Interviewer: The target is a peptidyl-prolyl cis-trans isomerase: MKVATISTNKGDIRLELFADKAPKTVANFEKLASEGFYDGLKFHRVIEDFMIQTGCPNGTGTGGPGYTFEDEFHPELKHSGPGVLSMANAGPNTNGSQFFITHVKTDWLDGKHSVFGQVIGDSQDVVDSIQQGDVMEKVSVTEE

The starting antibody Fv, numbered sequentially along each chain: VH: QVQLLESGAVLARPGTSVKISCKASGFDFTKYRIHWVKQRPGQGLEWIGGNYVKFDNIMYDPKFQGRVTITADTSTSTVFMELSSLRSEDTAVYYCARLNPLERDYWGQGTLVTVSS VL: DIQMTQSPSSLSASVGDRVTITCKASQDLFKVLSWYQQKPEKAPKSLIYYADHLVDGVPSRFSGSGSGTDYTLTISSLQPEDFATYYCLQLDSFPYTFGGGTKVEIK

Here is the predicted structure of the unmutated complex.
């Protein structure tokens, strides 16, 4: 099981990554994490009772990793509750580095944003505590 | 039923302080930010601030920073707003509210604060 | 801070008229905008959330639309009970900001 750990100034967020159902999206996230791309990036967009968004290298929501890639949808991967890890985008097939984690069910996003992971354990409390400007100090992926 | 019940109307003198209560029932109020909204007579609505009790996270509009203190008592499910150094422009109705981007909101009935010399 | 420009500030209309009210934000709200109705000496009442989701129990003559910076509340056929003041509110980022309000009056 691939597990992402996002160490923040508010604590750690631990996520299962769905490498079998979203292999391209997970591979992209894992690559960027291993390169230190996410280290030091802030949660530039936090909408209370909805989601937290991050992964923009310039902190404005307009940045990415210098490339885009296709949407990767799976029938079993839906925005079905809190703690869903999904790609932010600017429309179809514009995935880059930005992602969000849900506070609540956001099922109108199904088929529009590629789900690739889920919060595990009790780290949803960390997700729920994040405010705009909080920081991802380190992002790592391990096999557990 | 979700309900927010505010304390009664207050008549106060300039330079004094007032503390308004908002008692929550029908939900776990610690899992939501409880907001405060001001409305002067005949004027629009103005967000003051709000408290997310579970994380002890309090936000204020900068216009109110320094004169408003928002607190909570979890044992009574009550949120408070204290406004100090009262002026005539503080005469307003003050609402507490549970605001949500993805559902309906819930509002208290409003507390009239009248500041007179 | 996100500036919310609501227009018109007031309008006069007859029962049965189609009424439109707009809110323009100084930055993208990603549809995180709510609409309220307020009658004198009453708390605001929720009409619309997430730009276009009708609150349960609100009559279907009310609808919301928009994305980005531009949002609209529409009343398709104005009824006597709809004469009130209407507000938008952005819930995208703190400080939360209301539009200036639109008073809908009997012509």
């Amino acid at each position: 099981m691939k597990v992402a750990t996002i160490s923040t100034n508010k604590g750690d967020i631990r996520l299962e990554l769905f490498a079998d159902k979203a292999p391209k999206t997970v591979a992209n996230f894992e690559k960027l994490a291993s390169e230190g791309f996410y280290d030091g990036l802030k949660f530039h967009r936090v909408i209370e009772d909805f989601m937290i968004q991050t992964g923009c290298p310039n902190g404005t929501g307009t940045g990415g990793p210098g490339y885009t890639f296709e949407d990767e949808f799976h029938p079993e991967l839906k925005h079905s509750g809190p703690g869903v890890l999904s790609m932010a985008n600017a429309g179809p097939n514009t995935n880059g580095s930005q992602f969000f984690i849900t506070h609540v069910k956001t099922d109108w996003l199904d088929g529009k944003h590629s789900v690739f992971g889920q919060v595990i354990g009790d780290s949803q409390d960390v997700v729920d505590s994040i405010q705009q400007g909080d920081v991802m100090e380190k992002v790592s992926v391990t096999e557990e | 039923q979700v309900q927010l019940l505010e304390s009664g109307a207050v008549l106060a003198r300039p330079g004094t302080s007032v503390k308004i209560s908002c008692k929550a029932s029908g939900f776990d109020f610690t899992k939501y930010r409880i907001h405060w909204v001001k409305q002067r007579p005949g004027q629009g609505l103005e967000w003051i601030g709000g408290n997310y009790v579970k994380f002890d996270n309090i936000m204020y509009d900068p216009k109110f920073q320094g004169r408003v203190t928002i607190t909570a008592d979890t044992s009574t499910s009550t949120v408070f707003m204290e406004l100090s150094s009262l002026r005539s422009e503080d005469t307003a109705v003050y609402y507490c509210a549970r605001l949500n981007p993805l559902e309906r909101d819930y509002w208290g009935q409003g507390t009239l604060v009248t500041v007179s010399s | 801070d996100i500036q919310m420009t609501q227009s018109p500030s007031s309008l006069s209309a007859s029962v049965g008229d189609r009424v439109t009210i707009t809110c323009k934000a100084s930055q993208d709200l990603f549809k995180v905008l709510s609409w309220y109705q307020q009658k004198p000496e009453k708390a605001p009442k929720s009409l619309i959330y997430y730009a276009d989701h009708l609150v349960d129990g609100v009559p279907s003559r009310f609808s919301g639309s928009g994305s980005g910076t531009d949002y609209t509340l529409t009343i398709s056929s104005l009824q006597p009970e709809d004469f009130a003041t209407y507000y938008c509110l952005q819930l995208d980022s703190f400080p939360y900001t209301f539009g200036g309000g639109t008073k809908v009056e009997i012509k």

Designer: Every structure and binding effect here is computed rather than measured.

Interviewer: How would VH F55K change engagement with the target?

Designer: It is predicted to weaken engagement. VH F55, in CDR-H2, rests against target D128 and S129. Lysine trades that packing for a hydrogen bond to the D128 backbone, and neighboring VH K54 loses its salt bridge to target D125. The new bond apparently cannot cover both losses.

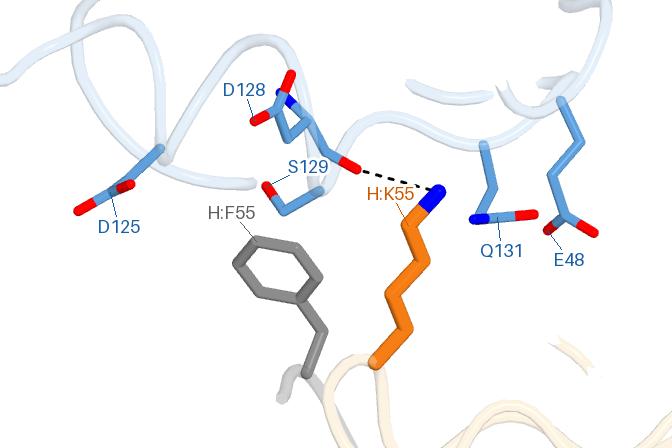
VH F55K near target D125, D128 and S129, with the old side chain gray, the new one orange and target residues blue. In every panel, a dashed line is a polar contact in that particular model; the discussion ignores those that don't recur across predictions.

Interviewer: What consequence does VL F30P have for binding?

Designer: Little is predicted. In CDR-L1, proline keeps the phenylalanine's contact with target R45 and adds I47, while the VL D28 backbone gains a hydrogen bond to R45. The extra contacts bring no clear advantage, so the baseline stays.

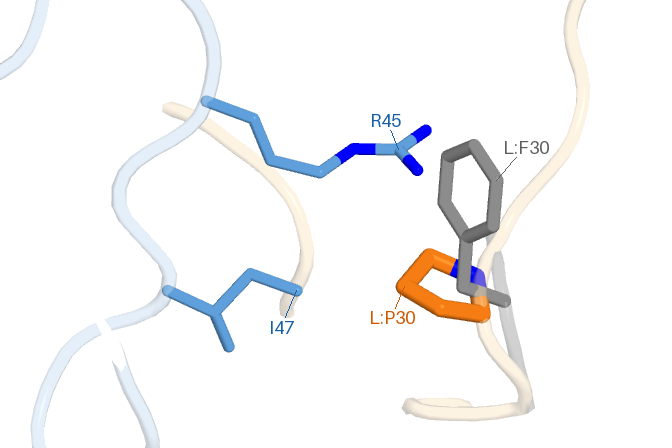
VL F30P beside target R45 and I47.

Interviewer: What would you expect from VH L102Y/VL F94N?

Designer: Expect far weaker binding, with no reliable placement on the target. VH L102, in CDR-H3, sits against target F50 and W108, whereas VL F94, in CDR-L3, only grazes E48 and Q131. A bulkier, more polar tyrosine may fit that aromatic patch poorly, but either substitution could be responsible.

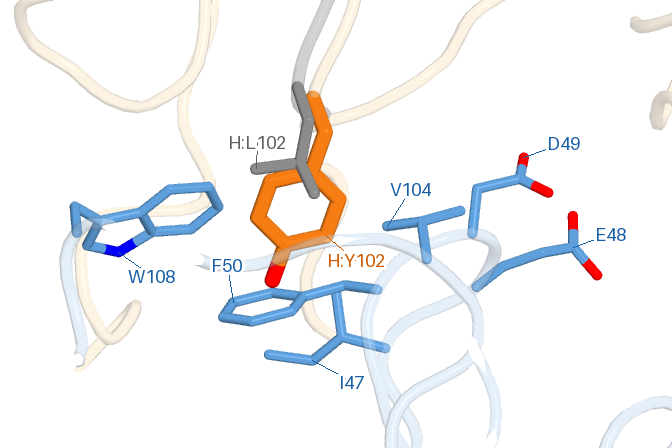
VH L102Y overlaid on the baseline pose, near target F50, V104 and W108.

Interviewer: How would VH Y32K affect engagement?

Designer: Predicted engagement is about unchanged, and the baseline holds. The CDR-H1 tyrosine has no consistent contact, while lysine forms a salt bridge with target D49. VH N100 also gains a hydrogen bond to D49, and VH N57 one to the target S129 backbone. However, VH E103 comes near the like-charged D49, and VL V32 loses target F50. Gains and costs may cancel.

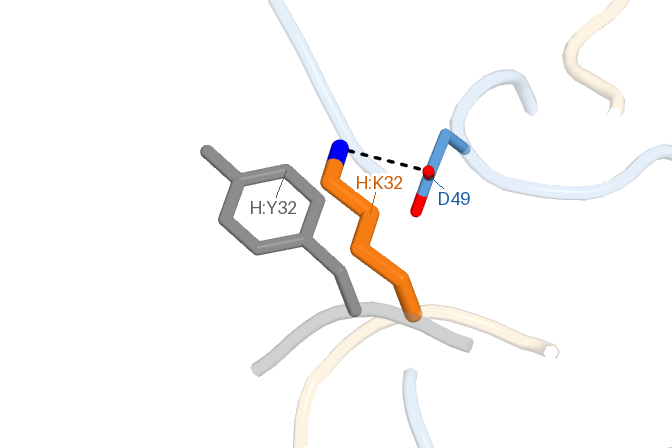
VH Y32K beside target D49.

Interviewer: What does VH L102P do to binding?

Designer: Predicted binding becomes far weaker, and the complex has no dependable pose. Proline is shorter than leucine and constrains the backbone, so it may fail to reach target F50 and W108 or may distort CDR-H3. This time the loss belongs to position 102 alone.

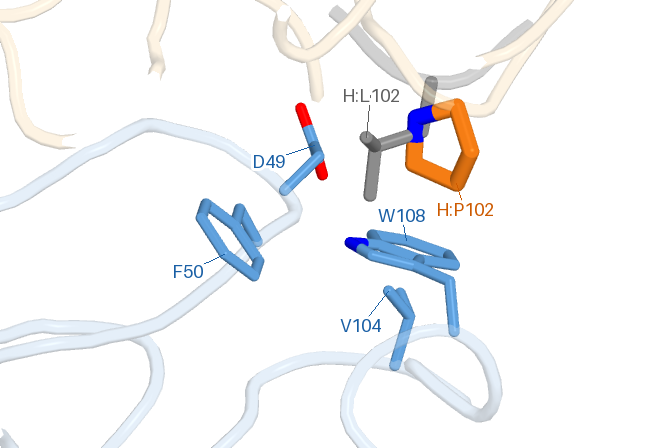
VH L102P near target F50, V104 and W108.

Interviewer: What would you expect if VH R33F were applied?

Designer: Much weaker binding, likely. VH R33, in CDR-H1, both packs against target E48 and forms a salt bridge with it. Phenylalanine offers that carboxylate no complementary charge, and the binder's position becomes uncertain. The pair looks like an anchor.

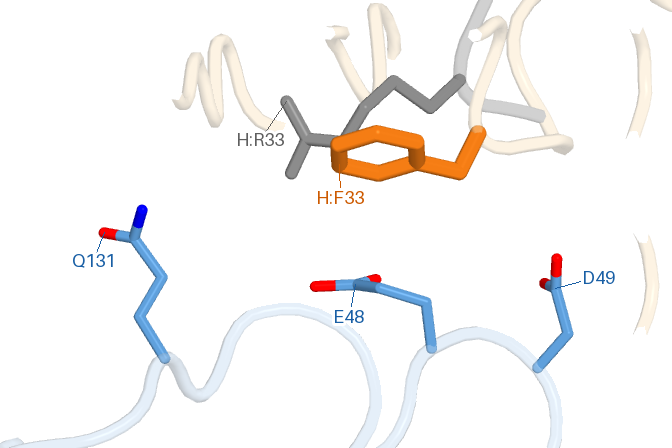
VH R33F near target E48, D49 and Q131.

Interviewer: How would VH F55L/L102M change engagement?

Designer: It weakens predicted engagement greatly, leaving no trustworthy pose. Both substitutions stay hydrophobic, but they reshape the side chains meeting target D128 and S129 on one side and F50 and W108 on the other. Hydrophobicity alone seems insufficient, though the blame cannot be divided.

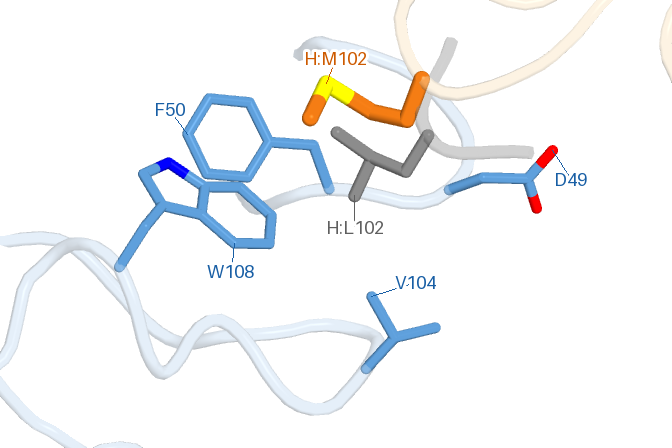
VH L102M near target F50, V104 and W108.

Interviewer: What consequence does VL D92V have?

Designer: Predicted binding becomes stronger, and this becomes the baseline. The CDR-L3 aspartate forms a salt bridge with target R45, and valine gives that up to lie against I47. An exposed salt bridge competes with water and can be worth little, so covering the isoleucine with a small nonpolar group may be the better trade.

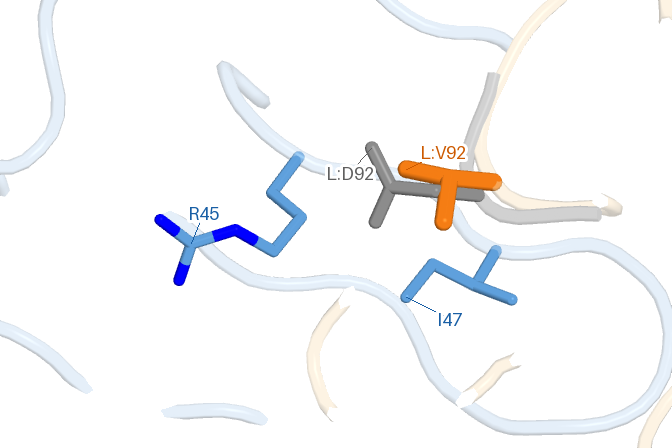
VL D92V beside target R45 and I47.

Interviewer: What should we expect from VH L99D?

Designer: Expect far weaker binding and no settled pose. VH L99, in CDR-H3, only brushes target D49, so lost contact hardly explains it. Aspartate might be repelled by D49, or might unsettle a loop that relies on a nonpolar residue here.

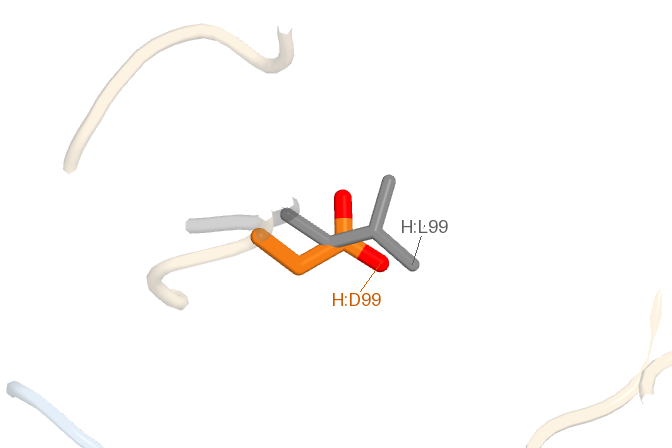
VH L99D overlaid on the baseline pose, with no target residue close enough to draw.

Interviewer: How would VH Y32K/N100S alter engagement?

Designer: It strengthens predicted engagement, and both substitutions join VL D92V in the baseline. VH K32 now merely grazes target D49, as does VH position 100 in CDR-H3 both before and after, so the contacts do not explain the gain. Y32K alone was neutral on the earlier baseline, but N100S has no separate test, and the credit stays with the pair.

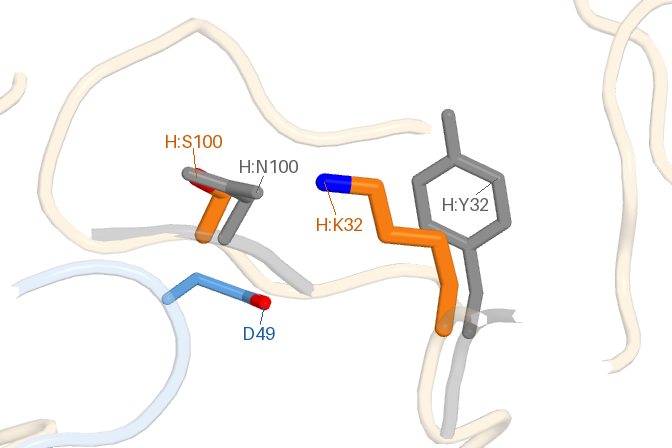
VH Y32K/N100S near target D49.

Interviewer: What follows for binding from VH L99M?

Designer: Essentially no predicted change, so leucine stays. Methionine skims target D49 just as leucine does. Set beside the aspartate result, this suggests the position needs nonpolar character more than an exact shape.

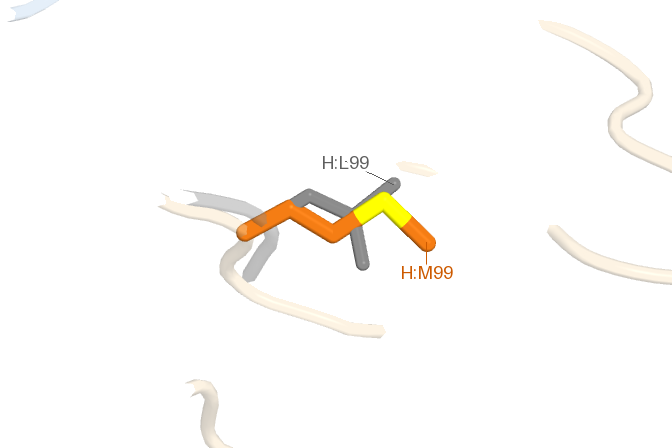
VH L99M, with no target residue close enough to draw.

Interviewer: What would you expect with VH R33L?

Designer: Weaker binding, probably. Leucine still touches target E48 but cannot form the salt bridge, and VH Y52 loses its own contact with E48. The drop is smaller than phenylalanine's in its round, yet both point to a need for positive charge here.

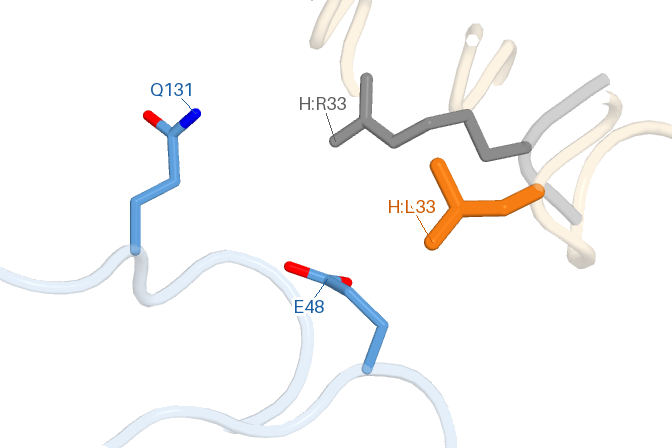
VH R33L near target E48 and Q131.

Interviewer: How would VH L102F change engagement?

Designer: It is predicted to weaken it. Phenylalanine keeps target F50 and W108 and also reaches V104. Around it, though, VH Y52 loses target E48, VH P101 loses I47, and VL Y50 loses F50. The larger ring seems to win its extra contact by pushing other binder residues out of place.

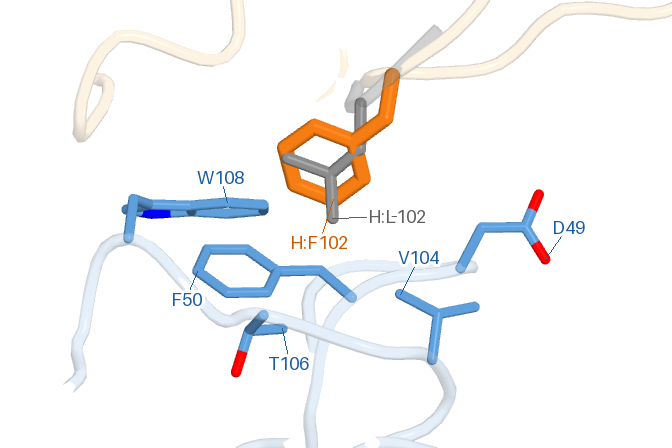
VH L102F among target F50, V104 and W108.

Interviewer: What consequence does VL V92Y have?

Designer: Modelled binding becomes weaker. In the current baseline, valine lies only lightly against target V46 and I47. Tyrosine packs against R45 and I47 and hydrogen-bonds to R45, but VH P101 loses I47 and VL Y50 loses its hydrogen bond to target W108. Again, added bulk appears to disturb more valuable contacts.

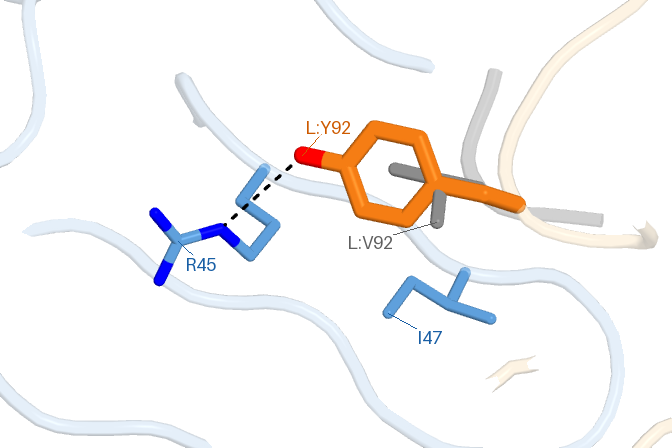
VL V92Y beside target R45 and I47.

Interviewer: What would you expect from VL H53R?

Designer: Expect stronger binding, and it enters the baseline. The CDR-L2 histidine makes no lasting contact, while the longer arginine reaches target W108, already engaged by VL Y50 and VH L102. Arginine's flat, charged end often pairs well with tryptophan rings, which may explain the benefit.

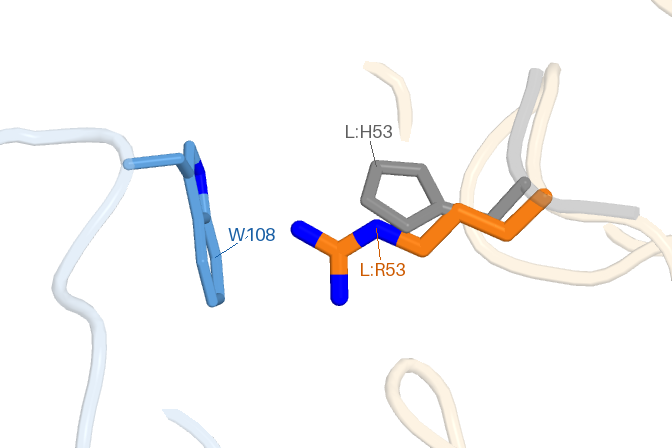
VL H53R beside target W108.

Interviewer: How would VL K31R affect engagement?

Designer: It leaves predicted engagement about the same, and lysine stays. Neither side chain at this CDR-L1 position holds a contact with the target, and the charge is conserved, so there is little to gain or lose.

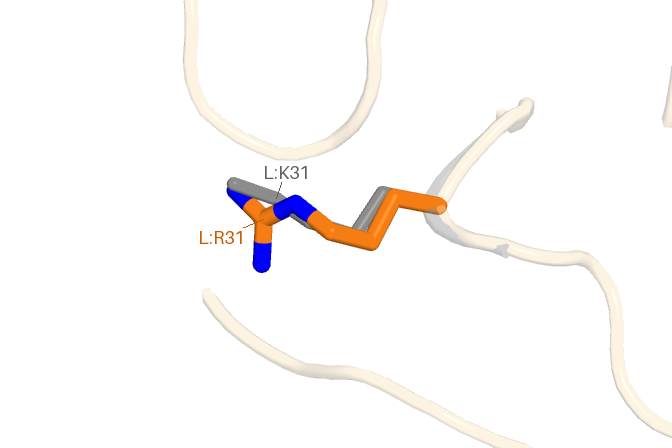
VL K31R, with no target residue close enough to draw.

Interviewer: What does VH K32H do to binding?

Designer: Very little, by prediction, so the baseline is kept. Histidine drops lysine's faint touch on target D49, and VH P101 loses its contact with I47. Lysine itself seems dispensable here, and that proline contact is apparently not decisive alone.

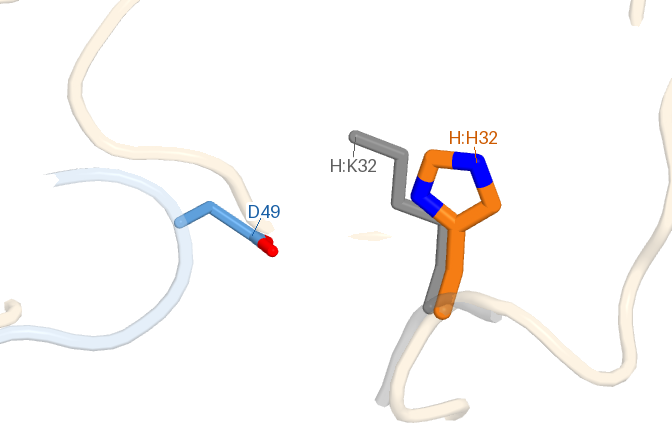
VH K32H near target D49.

Interviewer: Which design comes out best overall?

Designer: The one carrying VH Y32K/N100S and VL H53R/D92V. It is predicted to bind far better than the start, with a confidently modelled interface. Its sequence is: VH: QVQLLESGAVLARPGTSVKISCKASGFDFTKKRIHWVKQRPGQGLEWIGGNYVKFDNIMYDPKFQGRVTITADTSTSTVFMELSSLRSEDTAVYYCARLSPLERDYWGQGTLVTVSS VL: DIQMTQSPSSLSASVGDRVTITCKASQDLFKVLSWYQQKPEKAPKSLIYYADRLVDGVPSRFSGSGSGTDYTLTISSLQPEDFATYYCLQLVSFPYTFGGGTKVEIK

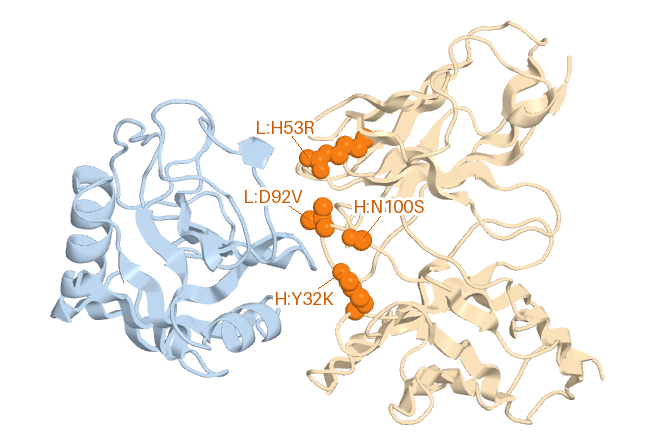
The final complex, target pale blue and binder pale orange, with side chains that differ from the start as orange spheres.

Interviewer: What does this target want from a binder?

Designer: The predictions favor closely fitted cover for target F50 and W108: leucine at VH 102, supported by VL Y50 and a long arginine at VL 53. Around target I47 they favor compact nonpolar residues, namely VH P101, VL V32 and valine at VL 92.

Target E48 calls for the salt bridge from VH R33. At the D125 to S129 helix, the favored pairing is positive VH K54 with aromatic VH F55, while VH N57 meets target Q131. VH 99 does best nonpolar, and serine at VH 100 is favored in the combination that introduced it. VL 30, VL 31 and VH 32 tolerate the alternatives tried.

The predictions argue against uncharged replacements for VH R33, lysine at VH 55, aspartate at VH 99, proline at VH 102, and bulky rings at VH 102 or VL 92, where a new contact can cost established ones elsewhere.